Interviewer: The starting design is an antibody Fv against a WXG100 family type VII secretion target from Bacillus.

Target: MRQMYFNEEHIEAALGRLTNLIIDINKNQERVNDIYNLIQAGWSQNGAGKKAIEDLEYLRKELNHSVNEIETKKQRLRDDWELIKAVDRSYK

Starting design: VH: QVQLVQSGAEVKKPGASVKVSCKAFGYRFTFYNIHWVRQAPGQGLEWVGWIDPNDDETRYAQKFQGRVTMTRDTSISTAYMELSRLRSDDTAVYYCARSLPQKPSPLNSWGQGTMVTVSS VL: DIQMTQSPSSVSASVGDRVTIACQASQYIDEYLNWYQQRPGKAPQLLIYAASHLASGVPSRFSGSGSGTDFTLTINSLQPEDFATYYCQQSYVLPFTFGGGTKLEIK

Here is the predicted structure of the unmutated complex.
Amino acid sequence: MRQMYFNEEHIEAALGRLTNLIIDINKNQERVNDIYNLIQAGWSQNGAGKKAIEDLEYLRKELNHSVNEIETKKQRLRDDWELIKAVDRSYK
Amino acid sequence: QVQLVQSGAEVKKPGASVKVSCKAFGYRFTFYNIHWVRQAPGQGLEWVGWIDPNDDETRYAQKFQGRVTMTRDTSISTAYMELSRLRSDDTAVYYCARSLPQKPSPLNSWGQGTMVTVSS
Amino acid sequence: DIQMTQSPSSVSASVGDRVTIACQASQYIDEYLNWYQQRPGKAPQLLIYAASHLASGVPSRFSGSGSGTDFTLTINSLQPEDFATYYCQQSYVLPFTFGGGTKLEIK
């Protein structure tokens, strides 16, 4: 029978770092809003100014997508870890 | 700089409807979800629902499903919550609050609240 | 729905005291637990997010801890302006749900 090896401290640390990564990306979304405010105040809403706003909306959507992907992977890692712990407890 | 400003207090009779507005300032309105949270006098906080102003997607707590409608007008950066078939136990302060669309995003800015009183 | 249970429902304490407020989720919520402070007659304000991260402008005497189902808010060296009601709230799944609140009264 093949034994399964795991290190709880390392797995929990990895999950915590994924949460911190999500938080950092969310802070960057706040920065995109600050950039929007500067362009809105400093540029007329035609031509290049309008294009800059459209580019910021695209950037925000890409940051949203990244957070969603990371959250999905984090949840999968958490689910797998909880299953491993449940199997270990039942195997005494 | 971020500010959510709500419409004024409302007094309604049972069976009527109320529509509360929430105007956003200091940020790109479509970047954040708008949530509605209510608080009956002397009671705790209860989540009513949210709207994504970018695509008009909504989610409501089951308790309010069929009675609440959340809308928005992106041209004036304003969200609305309409609650129909009012009952006396709908008497509460109704808050709007914003969050980023993803977890773990808190309600990081709140409106001042709108008192809705339902009495006969 | 995930039920959030807060304890105690009220506490009286003196300026300078350390106060601890507990919040328990009925299901696993990872670190997606937020704390709000509500002063009388005011809207709630974000205090702590993601269990332990201080919101902008929040004094360092506030701290949060926990993950999974058991969470704690701690206020070190209580100040007169800390007189308020405190709510925990999970942002793990919809509908978002709040604890019943803890009213902190200054002696």

How does it sit?

Designer: Against the target's helices. The heavy chain, HC, puts its first loop around target N33 and E57, and its third between N26 and E71. The light chain, LC, meets T19, I23 and the stretch from E71 to R78. Binder residues carry HC or LC, the rest are the target's, and numbering is sequential along each chain. Every structure and outcome here is computed, not measured. Each candidate is compared with the reference, the best design so far.

Interviewer: Does K to H at position 103 of HC improve recognition?

Designer: HC K103 rests against E71. No, predicted recognition worsens. The candidate has no reliable placement, so contacts cannot explain why.

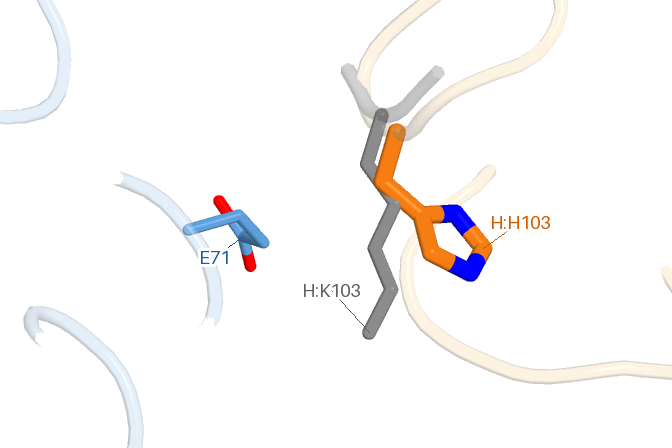
HC K to H at position 103 beside E71, with the old side chain gray, the new orange and target residues blue. The close-ups each come from a single predicted structure, whose polar contacts are dashed; a bond that most other predictions lack is treated as absent in the text.

Interviewer: What does Y to E at position 32 of HC do to affinity?

Designer: HC Y32 lies against E30 and hydrogen-bonds to it. Predicted affinity stays about the same. Glutamate puts a like charge near E30, so the contacts don't explain this tolerance.

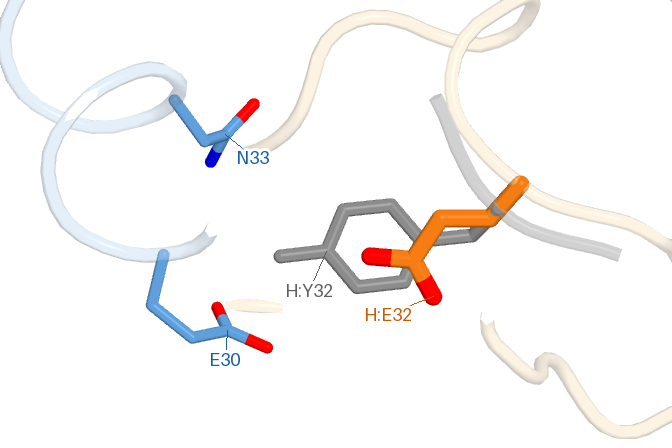
HC Y to E at position 32, with target E30 and N33.

Interviewer: True or false: Q to N at position 102 of HC costs some binding.

Designer: HC Q102 hydrogen-bonds to N64 and touches N64, V67 and N68. False; it gains predicted binding and becomes the reference. Asparagine bonds to N26 and still touches V67. HC Y32 picks up N33, while HC F31 loses its backbone bond to R60. The shorter amide probably fits this polar spot better.

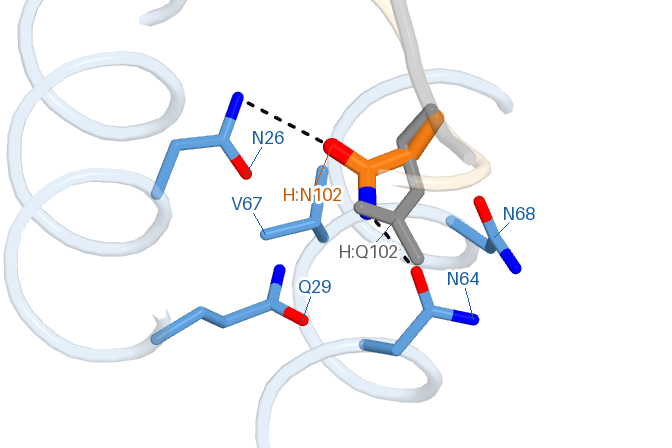
HC Q to N at position 102, with target N26, N64, V67 and N68.

Interviewer: Would I regret ordering N to Q at position 54 of HC?

Designer: HC N54 only grazes K61. Not really; modelled binding is essentially unchanged. Glutamine leans on K61 and hydrogen-bonds to E57, perhaps merely replacing bonds to water.

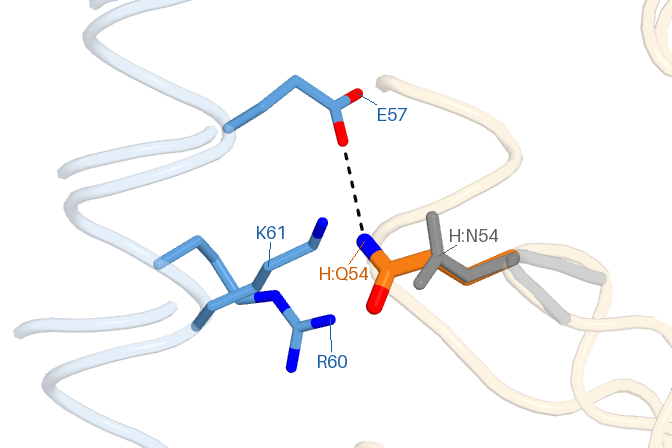
HC N to Q at position 54, with target E57, R60 and K61.

Interviewer: Can G to T at position 26 of HC out-bind the reference?

Designer: HC G26 makes a backbone hydrogen bond to N37. No, the prediction is a tie. Threonine keeps that bond, which presumably needs no particular side chain.

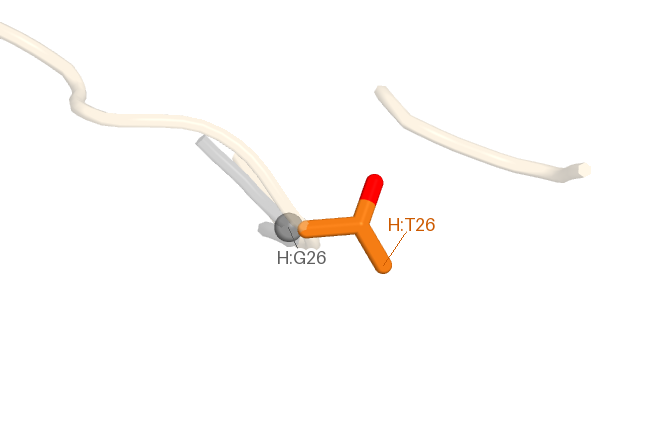
HC G to T at position 26, with no target residue near enough to draw.

Interviewer: Predict how P to Q at position 101 of HC affects complex formation.

Designer: HC P101 brushes R60 and N64. Complex formation is predicted to be largely unaffected. Glutamine hydrogen-bonds to R60 and, through the backbone, N64. Losing proline's rigidity may offset that.

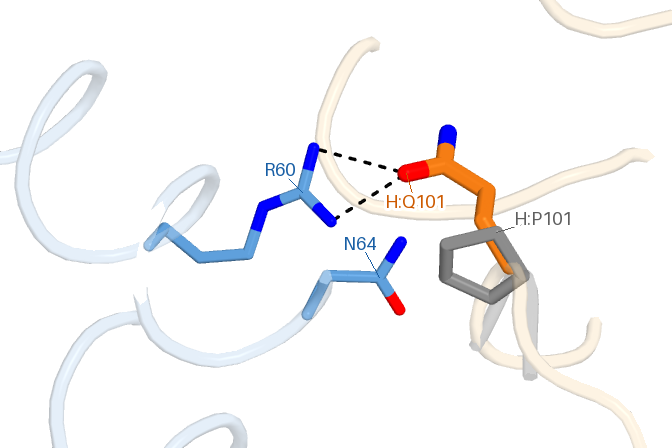
HC P to Q at position 101, with target R60 and N64.

Interviewer: Does N to L at position 102 of HC improve recognition?

Designer: HC N102 bonds to N26 and touches V67. No, predicted recognition worsens greatly, and no dependable pose emerges. Leucine is similar in size but lacks the amide, so it may leave polar neighbours without partners.

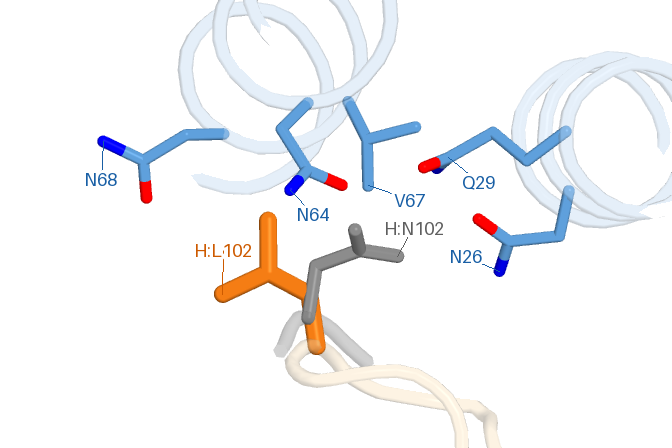
HC N to L at position 102, with target N26, N64 and V67.

Interviewer: What does Y to T at position 92 of LC do to affinity?

Designer: LC Y92 hydrogen-bonds to Q75. Computed affinity hardly moves. Threonine makes no lasting contact, while LC D30 gains a salt bridge to R78. Either the lost bond matters little or the bridge compensates.

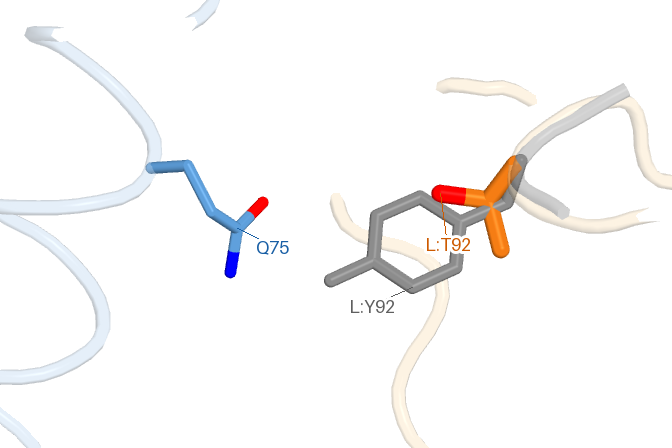
LC Y to T at position 92, with target Q75.

Interviewer: True or false: P to E at position 104 of HC costs some binding.

Designer: HC P104 skims I22 and N26. False; predicted binding is retained. Glutamate presses against I22 and E71, and LC Y32 stops packing against E71. Repulsion from E71 may cancel the benefit of added contact.

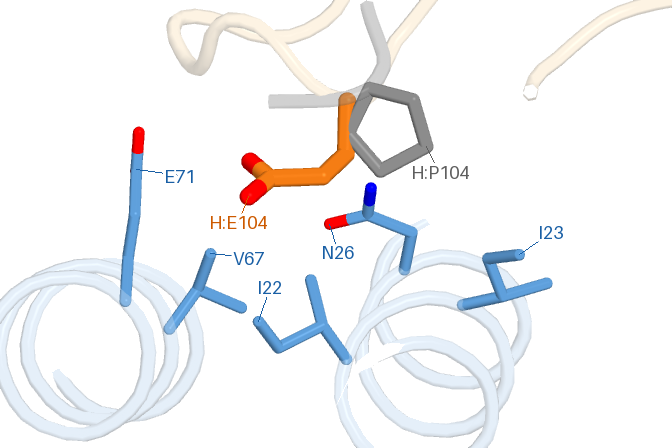
HC P to E at position 104, with target I22, N26 and E71.

Interviewer: Would I regret ordering Y to Q at position 28 of LC?

Designer: LC Y28 lies along R78 and hydrogen-bonds to it. No, predicted binding improves, making this the reference. Glutamine keeps only the packing. LC D30 gains a bridge to R78, HC N102 a bond to N68, and HC T30 a backbone bond to R60. HC N108 loses its bond to E30, and LC Y32 its packing against E71. The benefit may come from this wider resettling.

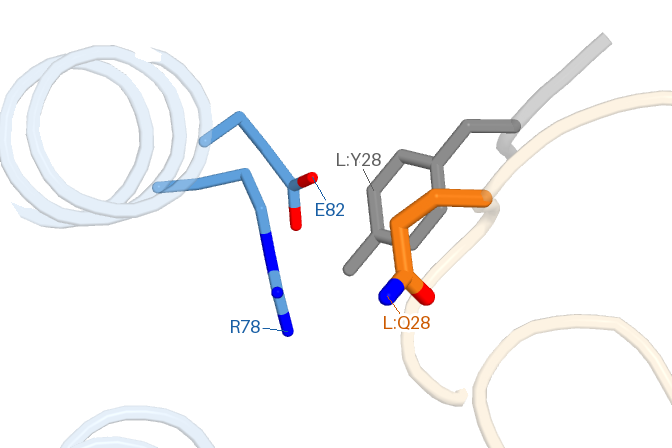
LC Y to Q at position 28, with target R78 and E82.

Interviewer: Can Q to D at position 28 of LC out-bind that reference?

Designer: LC Q28 rests on R78. No, it is predicted to fall short. Aspartate forms a salt bridge to R78, and contacts are added elsewhere, but HC R28 loses its hydrogen bond to Y36 and HC T30 its bond to R60. The contacts give no clear explanation.

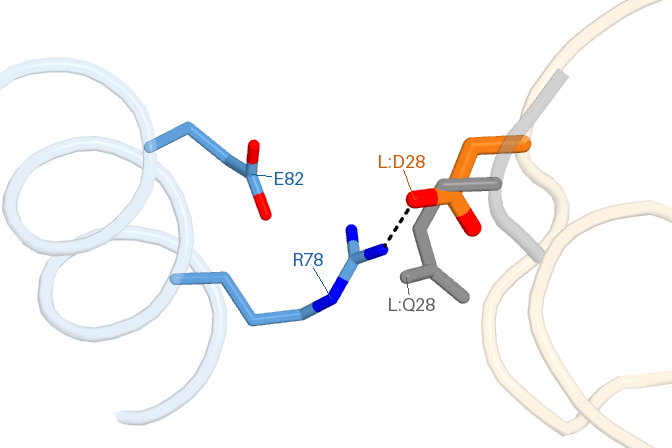
LC Q to D at position 28, with target R78 and E82.

Interviewer: Predict how P to L at position 104 of HC affects complex formation.

Designer: In this reference, HC P104 scarcely reaches I23 and N26. Complex formation is predicted to be favoured, and the candidate becomes the reference. Leucine settles against T19 and I22. Elsewhere, HC F31 reaches L56, and hydrogen bonds form to E57 and K61 while others to Y36, R60 and Q29 go. Leucine probably supplies nonpolar contact without glutamate's charge penalty.

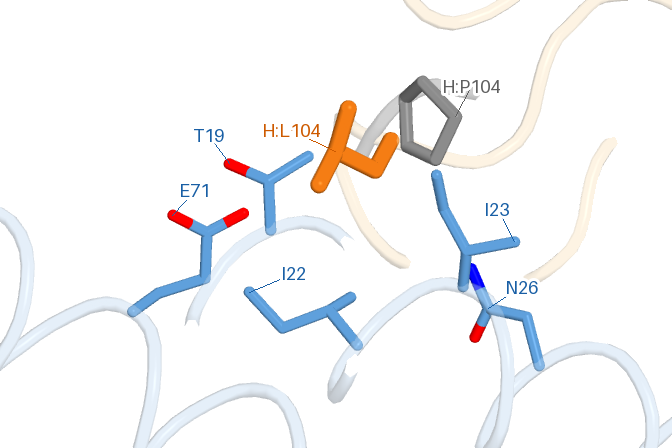
HC P to L at position 104, with target T19, I22, I23 and N26.

Interviewer: Does H to W at position 53 of LC improve recognition?

Designer: LC H53 sits against I23. No; predicted recognition is about the same. Tryptophan also sits there, its larger ring apparently adding nothing useful.

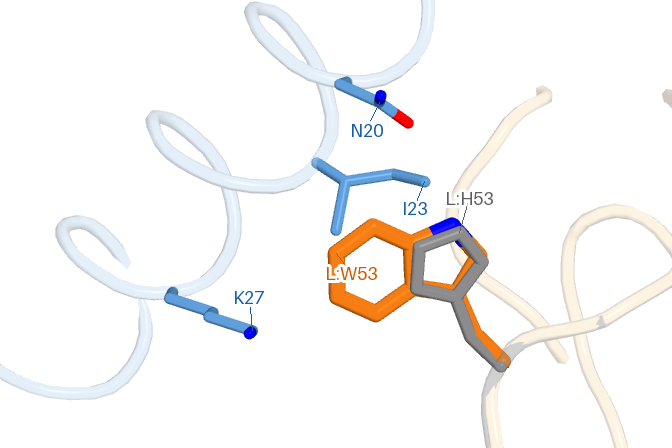
LC H to W at position 53, with target N20, I23 and K27.

Interviewer: What does G to H at position 26 of HC do to affinity?

Designer: HC G26 still has its backbone bond to N37. Expected affinity stays about level. The bond persists, as with threonine, again suggesting the side chain matters little. HC R98 gains a salt bridge to E30 without evident benefit.

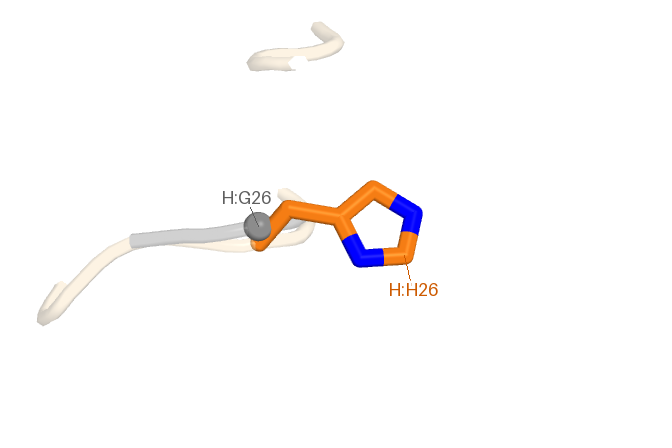
HC G to H at position 26, with no target residue near enough to draw.

Interviewer: True or false: N to H at position 108 of HC costs some binding.

Designer: HC N108 now just brushes E30. False; modelled binding holds. Histidine finds no stable partner on the target, so the position seems peripheral.

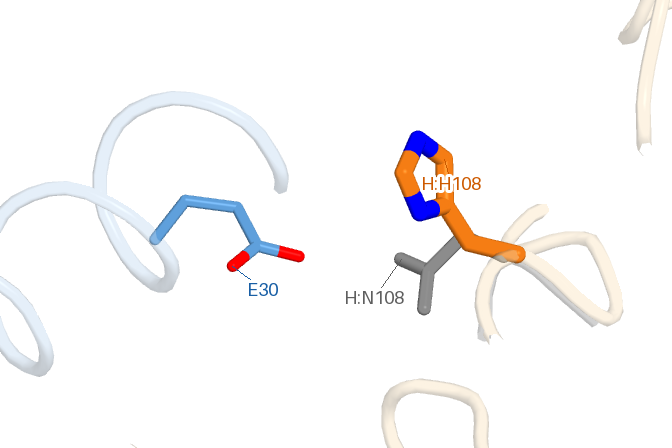
HC N to H at position 108, with target E30.

Interviewer: Would I regret ordering N to A at position 102 of HC?

Designer: Here HC N102 bonds to N26 and N64 and touches V67. You probably would; predicted binding gets worse. Alanine hardly reaches them, HC P101 loses its hold on R60 and N64, and HC F31 leaves L56. The amide likely anchors the loop.

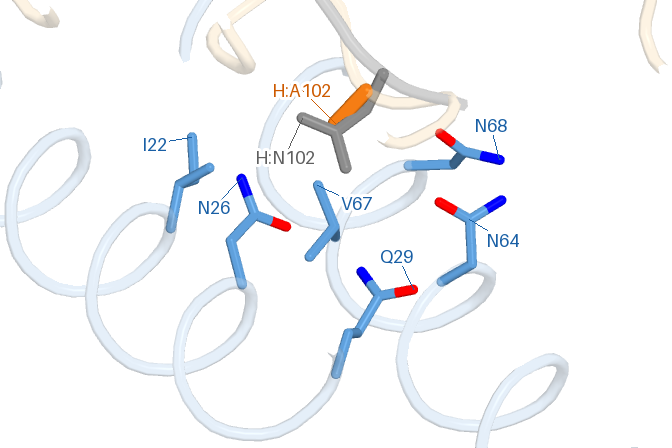
HC N to A at position 102, with target N26, N64 and V67.

Interviewer: Which design ranks best overall?

Designer: The one carrying three substitutions: Q to N at position 102 of HC, Y to Q at position 28 of LC, and P to L at position 104 of HC. Its predicted binding is far better than the start's, with a confidently modelled interface.

Final design: VH: QVQLVQSGAEVKKPGASVKVSCKAFGYRFTFYNIHWVRQAPGQGLEWVGWIDPNDDETRYAQKFQGRVTMTRDTSISTAYMELSRLRSDDTAVYYCARSLPNKLSPLNSWGQGTMVTVSS VL: DIQMTQSPSSVSASVGDRVTIACQASQQIDEYLNWYQQRPGKAPQLLIYAASHLASGVPSRFSGSGSGTDFTLTINSLQPEDFATYYCQQSYVLPFTFGGGTKLEIK

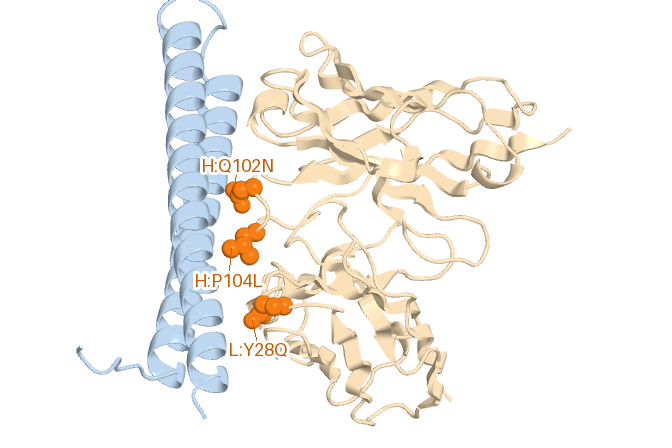
The final complex, target pale blue and binder pale orange, with side chains that differ from the start as orange spheres.

Interviewer: So what does this target want from a binder?

Designer: The predictions favour a short amide at HC 102, between N26 and N64, a nonpolar side chain such as leucine at HC 104 against T19 and I22, and glutamine over tyrosine or aspartate at LC 28. They also favour keeping lysine at HC 103 beside E71.

Around these, the modelled interface rests on aromatic HC F31, positive HC R28 against E57, acidic LC D30 and LC E31 against K74, and LC Y32 bonding to E71 and K74, though no candidate varies them. HC 26, 32, 54, 101 and 108 and LC 53 and 92 tolerate the substitutions tried without predicted gain.

The predictions argue against leucine or alanine at HC 102, histidine at HC 103, and assuming that an extra hydrogen bond or salt bridge makes a better design.